# Designing a minibinder for a Mesorhizobium SRPBCC domain-containing protein

Target, the SRPBCC domain-containing protein: MDRKLVEPDVSDRPHDTRVERVMSASCQAIYRSFTTDWEGWFALEGALIADPVLNGQLFFVVEHEGKRHPHYGRFLTLEPDRKVELTWLTGTDGTQGAETVLSVDLEPRAGGCTLTLIHRGFYDQEHADHHGKSWEQILAGLDKRLTN

Starting binder: MSEERKRFSVSLRIPPSFKAIKEALKSALRELFGVDFDMLEPTKVDWTQEDMEAFARGLENQVRGLLGEELSDRVEVTLEGDIINIEIRRE

Backbone model:
């Protein structure tokens, strides 16, 4: 398979955030959560399209406080159990219509997995920081779900 | 004398037209650019207007990613109500 994948050019949107978390869940379980198994921890059930192939579509909806927040993206890098990279585009309260890039790197460790998340391509640091704080909470919730 | 410029224009109603959207895009992208396209069909049928708008933007991004940055302006996907309009140009 040819790797002729076009990543978004984020040079004019240089703001990013980085979250690192030692997860109790396995790298395999986390990888599945960021590729095929979005329902139940992030995506509203029944509203998921996830095609984890290069440039495959990712679409889902998050419902929060009676509002629907659709998310759309495409997969850029898929290294089983070790790395997933995808684009992340949401509305005004999220990425402001920008095609941002989410990179999740997974390193196995005794009793779990070290997860490093980098979310880049934001118009300003305030929105990047907001996403970083949200990711911290979301990842803690994911870890609890995967280990119960 | 004018020669036909290869372009593709379609207007489809999203639910229940997801299969038709997929097949039209597969055919057009193969003919205009020689590329293969596929998409999964959503199973949920009671989409809101906001969901349909996000699907149209996601579809546009997916096709543009397949074609690359130099050809990204050859694709436009717009939504008018529950009707998706797709234009693709060989240019």
């Amino acid at each position: 398979m040819d790797r002729k994948l076009v990543e978004p050019d984020v040079s004019d949107r240089p703001h990013d955030t980085r979250v690192e978390r030692v997860m109790s869940a396995s790298c395999q379980a986390i990888y599945r959560s960021f590729t095929t198994d979005w329902e139940g921890w992030f995506a509203l059930e029944g509203a998921l399209i996830a095609d984890p192939v290069l440039n495959g579509q990712l679409f889902f909806v998050v419902e929060h406080e009676g509002k629907r927040h659709p998310h759309y993206g495409r997969f850029l890098t898929l290294e089983p159990d070790r790395k997933v990279e995808l684009t992340w585009l949401t509305g005004t309260d999220g990425t402001q219509g920008a095609e941002t890039v989410l990179s999740v790197d997974l390193e196995p460790r005794a009793g779990g997995c070290t997860l490093t998340l980098i979310h880049r391509g934001f118009y300003d640091q305030e929105h990047a920081d907001h996403h970083g704080k949200s990711w911290e909470q979301i990842l803690a919730g994911l870890d609890k779900r995967l280990t119960n | 004398m004018s020669e036909e410029r290869k372009r593709f224009s379609v207007s489809l109603r999203i639910p229940p037209s997801f299969k038709a959207i997929k097949e039209a895009l597969k055919s057009a992208l193969r003919e205009l650019f020689g590329v293969d396209f596929d998409m999964l069909e959503p199973t949920k049928v009671d989409w809101t207007q906001e969901d349909m708008e996000a699907f149209a933007r996601g579809l546009e991004n997916q096709v543009r990613g397949l074609l690359g940055e130099e050809l990204s302006d050859r694709v436009e996907v717009t939504l008018e109500g529950d009707i998706i309009n797709i234009e693709i140009r060989r240019e």

All structures and mutation effects here are computed predictions, not measurements.

## 1. G65S

Following G65S, the binder is predicted to bind less tightly than the starting design. Binder G65, in helix 2, grazes target V6, N55 and R74. The mutant has no reliable docked structure, so contacts cannot explain the loss, and the starting design stays.

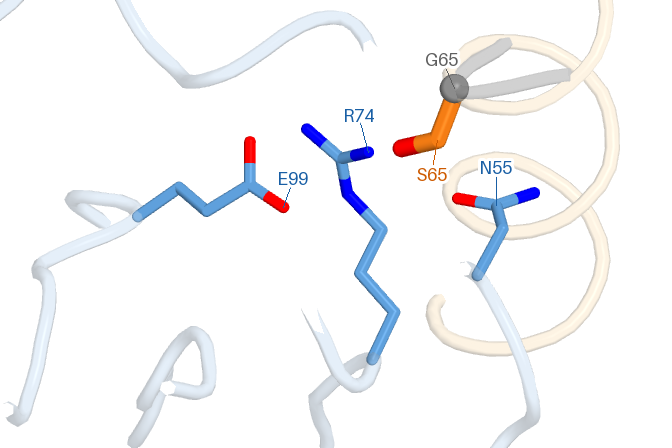
G65S overlaid on the earlier pose, with the old residue gray, the new one orange, and target N55, R74 and E99 blue. These views use one predicted model apiece and draw its polar contacts as dashes; the description keeps to bonds found in a majority of the models.

## 2. D51E, N61L, L66T

When D51E, N61L and L66T are introduced, the predicted complex is far tighter. All lie in helix 2. The longer E51 keeps the salt bridge to target R68 and also reaches target V61 and P70. L61 rests against target E99, which asparagine only brushed, and T66 turns a glancing contact with target N55 into a hydrogen bond.

The binder also shifts: its K44 meets target A47, while its D46 and G58 gain backbone hydrogen bonds to target R68 and Y72, respectively. No single mutation can take the credit, and all three are carried forward.

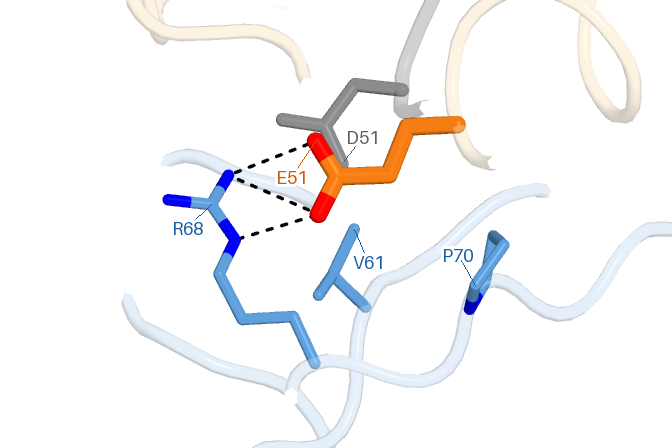
D51E with target V61, R68 and P70.

## 3. F55M, E69H

If F55M and E69H are made, the binder is expected to bind about as well as the best design so far. In helix 2, methionine keeps phenylalanine's contact with target I49 and adds target F59, while position 69 in helix 3 still skims target L5. Lost contacts with target R68 and P70 may offset any gain. Neither mutation is kept.

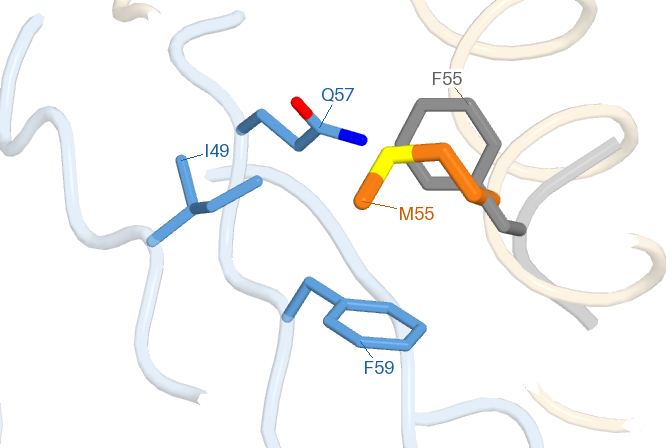
F55M with target I49, Q57 and F59.

## 4. V35I

V35I leaves the modelled stability of the complex essentially unchanged. Neither side chain at this loop position makes lasting contact with the target, and the mutant is set aside.

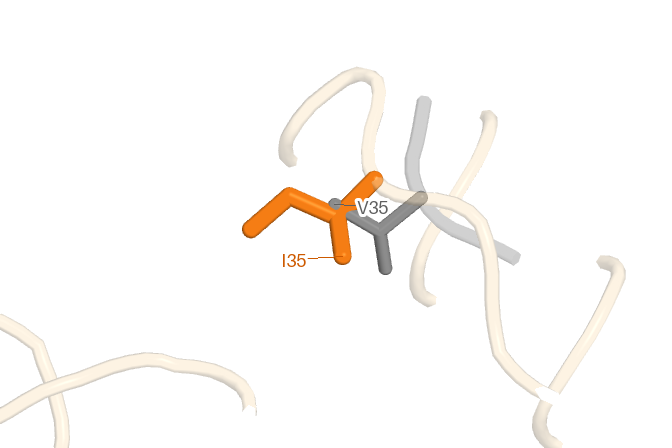
V35I, with no target residue near enough to show.

## 5. A54S, E69I

Following A54S and E69I, the binder is predicted to bind less tightly. Position 54 in helix 2 still lies against target P70, and position 69 trades a faint contact with target L5 for one with target V6. A polar hydroxyl may suit the nonpolar proline ring poorly, but either mutation could be responsible. Both are dropped.

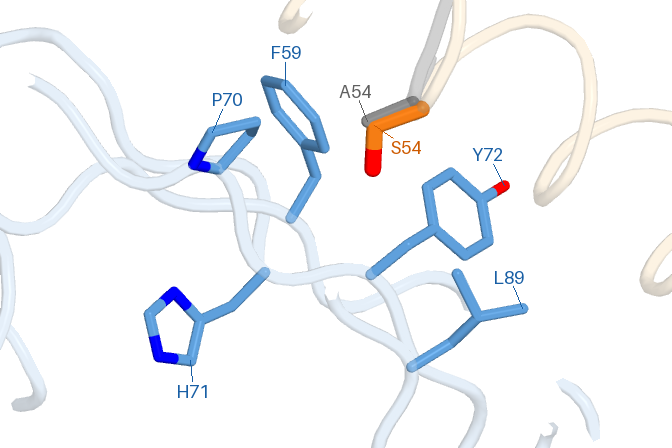
A54S with target F59, P70, Y72 and L89.

## 6. D38G, K44T, E69V

When D38G, K44T and E69V are introduced, the computed complex is far weaker. Beforehand, binder loop residue K44 touches target A47, close to the like-charged target R68. Binder D38, in the same loop, has no steady partner, and E69 hardly reaches the target. The mutant cannot be placed reliably, leaving the cause unclear, and it is discarded.

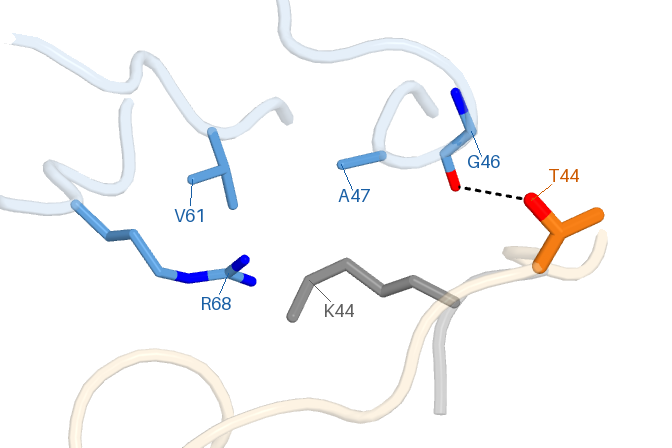
K44T with target G46, A47, V61 and R68.

## 7. E51D, L61N

If E51D and L61N are made, the binder is expected to bind far worse. The shorter D51 loses the salt bridge to target R68 and most of its packing, although N61 still touches target E99. The binder shifts, giving up its contact with target A47 and the G58 backbone bond to target Y72. T66 alone therefore does not reproduce the gain of mutant 2, and E51 and L61 stay.

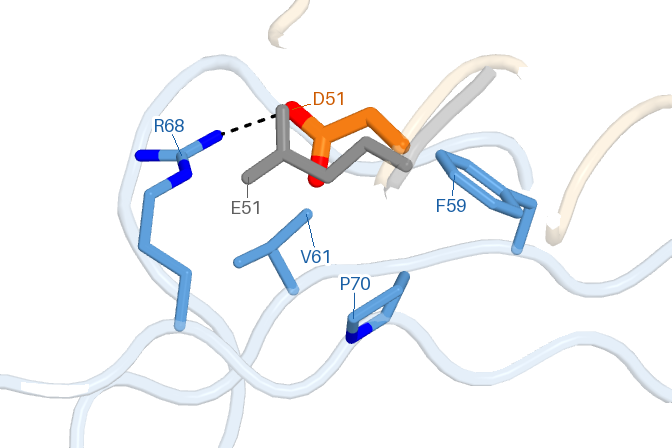
E51D with target F59, V61, R68 and P70.

## 8. E51I, L59M, Q62T

Together, E51I, L59M and Q62T are predicted to destabilize the complex. I51 still covers target V61 and P70 but has no charge to pair with target R68. Further along helix 2, M59 remains peripheral, and T62 touches target Q57 but lacks glutamine's backbone hydrogen bond to target N55. These polar losses plausibly outweigh new packing elsewhere. None of the mutations is kept.

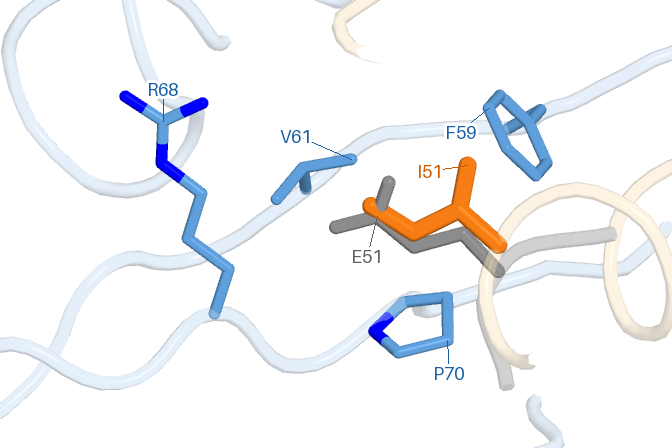
E51I with target F59, V61, R68 and P70.

## 9. E51F

Following E51F, the binder is predicted to bind far less tightly, so glutamate stays. No dependable pose emerges. A rigid, uncharged ring cannot replace the salt bridge to target R68, and it may be too bulky beside target V61 and P70.

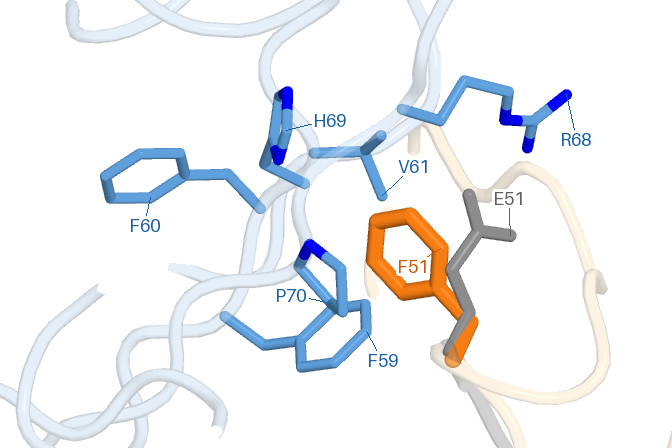
E51F overlaid on the earlier pose, with target F59, V61, R68 and P70.

## 10. V35I, A54I

When V35I and A54I are introduced, the modelled complex is tighter. I54 keeps alanine's contact with target P70 and extends to target T90, and I35 now touches target R3. Binder F55 and Q62 settle against target Y72, which loses its backbone bond from binder G58.

Since V35I alone made little difference, A54I probably drives the gain, its larger nonpolar side chain filling space that alanine leaves open. Both mutations are carried forward.

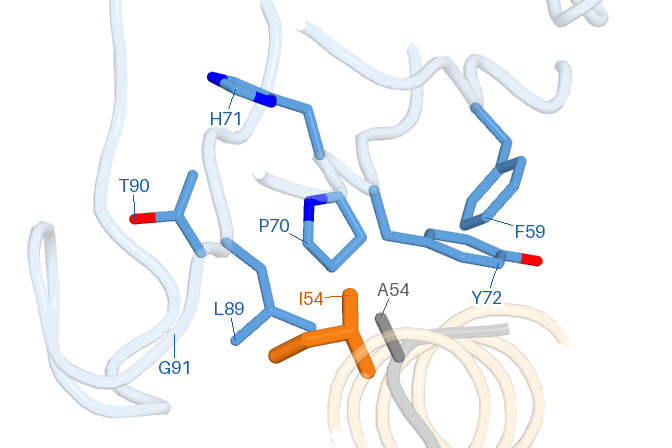
A54I with target P70, Y72, L89 and T90.

## 11. R57M

If R57M is made, the binder is expected to bind better. In helix 2, arginine lies against target L89 and hydrogen-bonds to the backbone of target G97, whereas methionine packs against both. It may fit this patch without the cost of partly burying a charge. Although binder T43 loses a hydrogen bond to target G46, this becomes the best design so far.

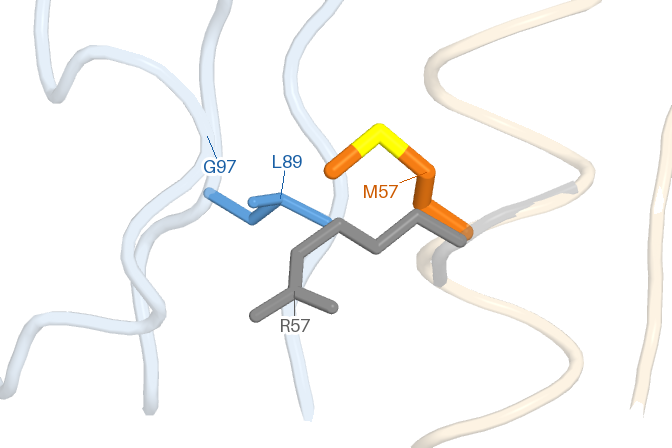
R57M with target L89 and G97.

## 12. V45K, G65S, N85D

V45K, G65S and N85D leave predicted binding about the same. Positions 45 (loop) and 85 (strand 3) stay off the interface. Where glycine only grazed the surface, S65 hydrogen-bonds to target N55, R74 and the V6 backbone, but binder Q62 loses its backbone bond to target N55. New hydrogen bonds need not bring a net gain, and the mutant is not kept.

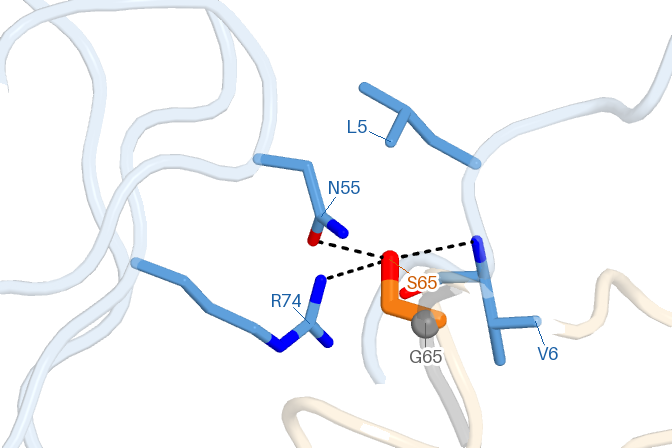
G65S with target L5, V6, N55 and R74.

## 13. E69D

Following E69D, the binder is predicted to bind far less tightly. In the best design so far, E69 forms a salt bridge with target K4. Aspartate has the same charge but is one carbon shorter and apparently cannot reach. The salt bridge from binder D46 to target R68 also disappears, as does the packing of M57 against target G97. E69 stays.

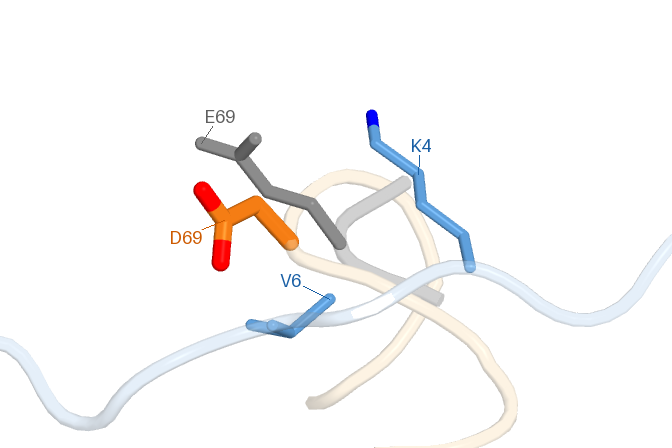
E69D with target K4 and V6.

## 14. D36K, I83R

When D36K and I83R are introduced, the computed complex is far weaker. Neither position 36 (loop) nor 83 (strand 3) engages the target before or after, so the effect seems indirect. The added positive charge may disturb the binder's loop, where K44 leaves target A47 and D46 loses its salt bridge to target R68. Both mutations are dropped.

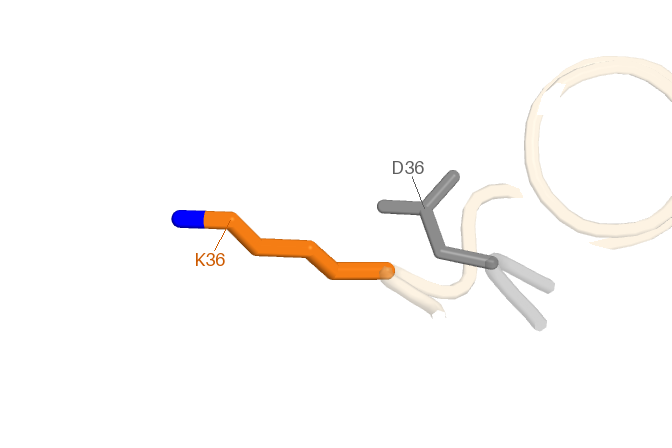
D36K, with no target residue near enough to show.

## 15. L29A, G65S, R90K

If L29A, G65S and R90K are made, the binder is expected to bind far worse. Of the original residues, only G65 touches the target, and lightly. Shrinking L29 in helix 1 might loosen the binder's own fold, but the mutant has no trustworthy pose to support an explanation. It is discarded.

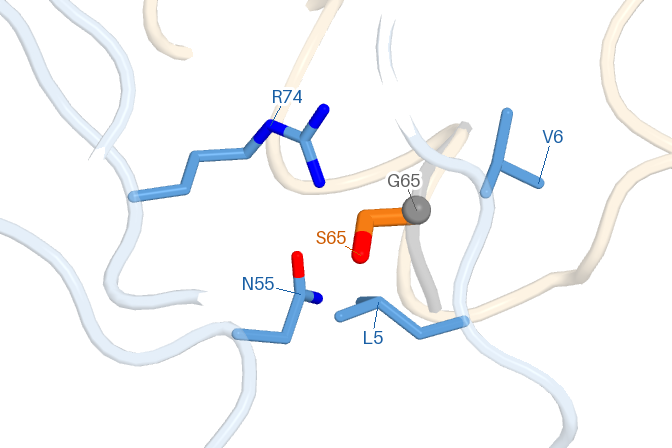
G65S overlaid on the earlier pose, with target L5, V6, N55 and R74.

## 16. L32F, G65S

L32F and G65S are predicted to destabilize the complex greatly. Position 32 in helix 1 stays off the interface. S65 hydrogen-bonds to target R74 and binder G58 regains its bond to target Y72, but binder F55 leaves that tyrosine. Binder L40 and Q62 also lose their backbone bonds to target Q57 and N55. Added bulk at either mutated site could be unsettling the fit, and neither mutation is kept.

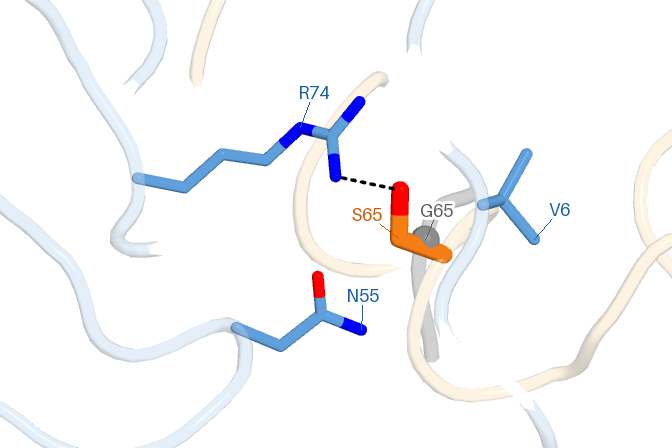
G65S with target V6, N55 and R74.

## 17. G58P, Q62I

Following G58P and Q62I, the binder is predicted to bind far less tightly, and its placement becomes uncertain. Proline may distort helix 2 where glycine passes close to target Y72 and L89. Isoleucine cannot supply glutamine's side-chain hydrogen bonds to target Y72 and the N55 backbone. Either could account for the loss, and both are dropped.

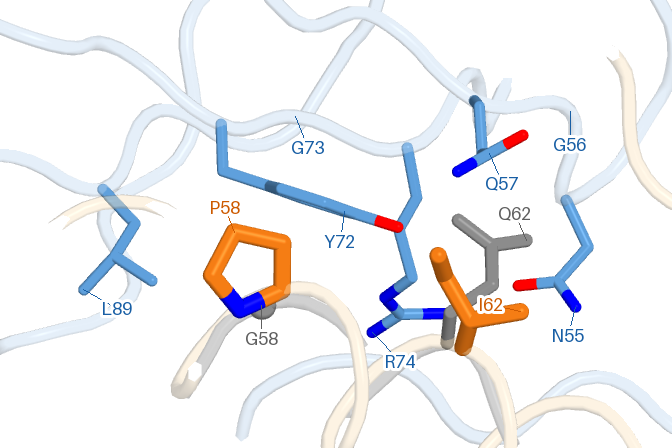
Q62I and G58P overlaid on the earlier pose, with target N55, Q57, Y72, R74 and L89.

## 18. L40F, L59M

When L40F and L59M are introduced, the modelled complex is far weaker. In the loop, F40 keeps leucine's packing against target I49 and D51 but loses the backbone bond to target Q57. Position 59 still only skims target Y72. Binder K44 and D46 also lose interactions with target A47 and R68, suggesting a displaced loop, though neither mutation is tested alone. The mutant is not kept.

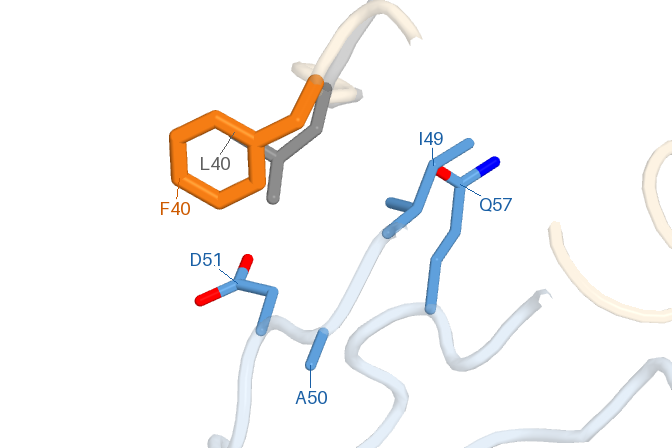
L40F with target I49, A50, D51 and Q57.

## What this target wants from a binder

The best design overall carries V35I, D51E, A54I, R57M, N61L and L66T, and is predicted to bind far more tightly than the starting design.

Final binder: MSEERKRFSVSLRIPPSFKAIKEALKSALRELFGIDFDMLEPTKVDWTQEEMEIFAMGLELQVRGTLGEELSDRVEVTLEGDIINIEIRRE

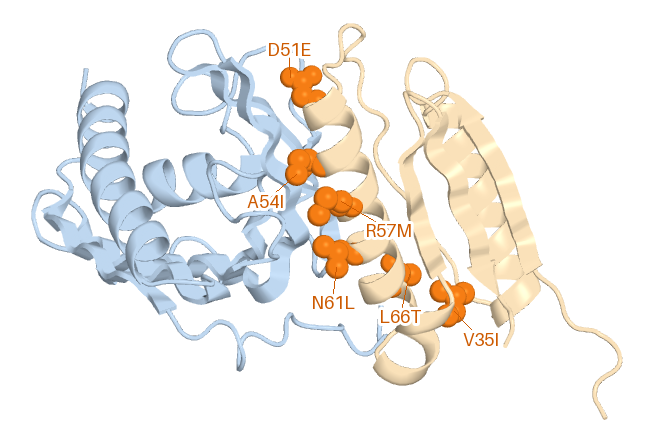
The final complex, with the target pale blue, the binder pale orange, and side chains that differ from the start as orange spheres.

The predictions favor an interface built on binder helix 2. They prefer glutamate at 51, long enough to pair with target R68 while covering target V61 and P70. They also prefer nonpolar side chains at 54 (isoleucine, against target P70 and T90) and 57 (methionine, against target L89 and G97). Binder F55 lies on target F59 and Y72, and L61 on target E99, while the polar Q62 and T66 hydrogen-bond to target N55. These last four positions are tested only in combinations.

On either side of that helix, the predictions favor glutamate at 69 to reach target K4, and an undisturbed loop. There, binder L40 and P42 cover target I49, D46 pairs with target R68, and W47 meets target F59.

They disfavor shortening either glutamate or removing the charge at 51. Mutants with proline at 58, a replacement for Q62 or phenylalanine at 40 also fare poorly, though each carries other changes. Serine at 65 never appears in an improved mutant, and even mutations away from the interface can sharply weaken predicted binding.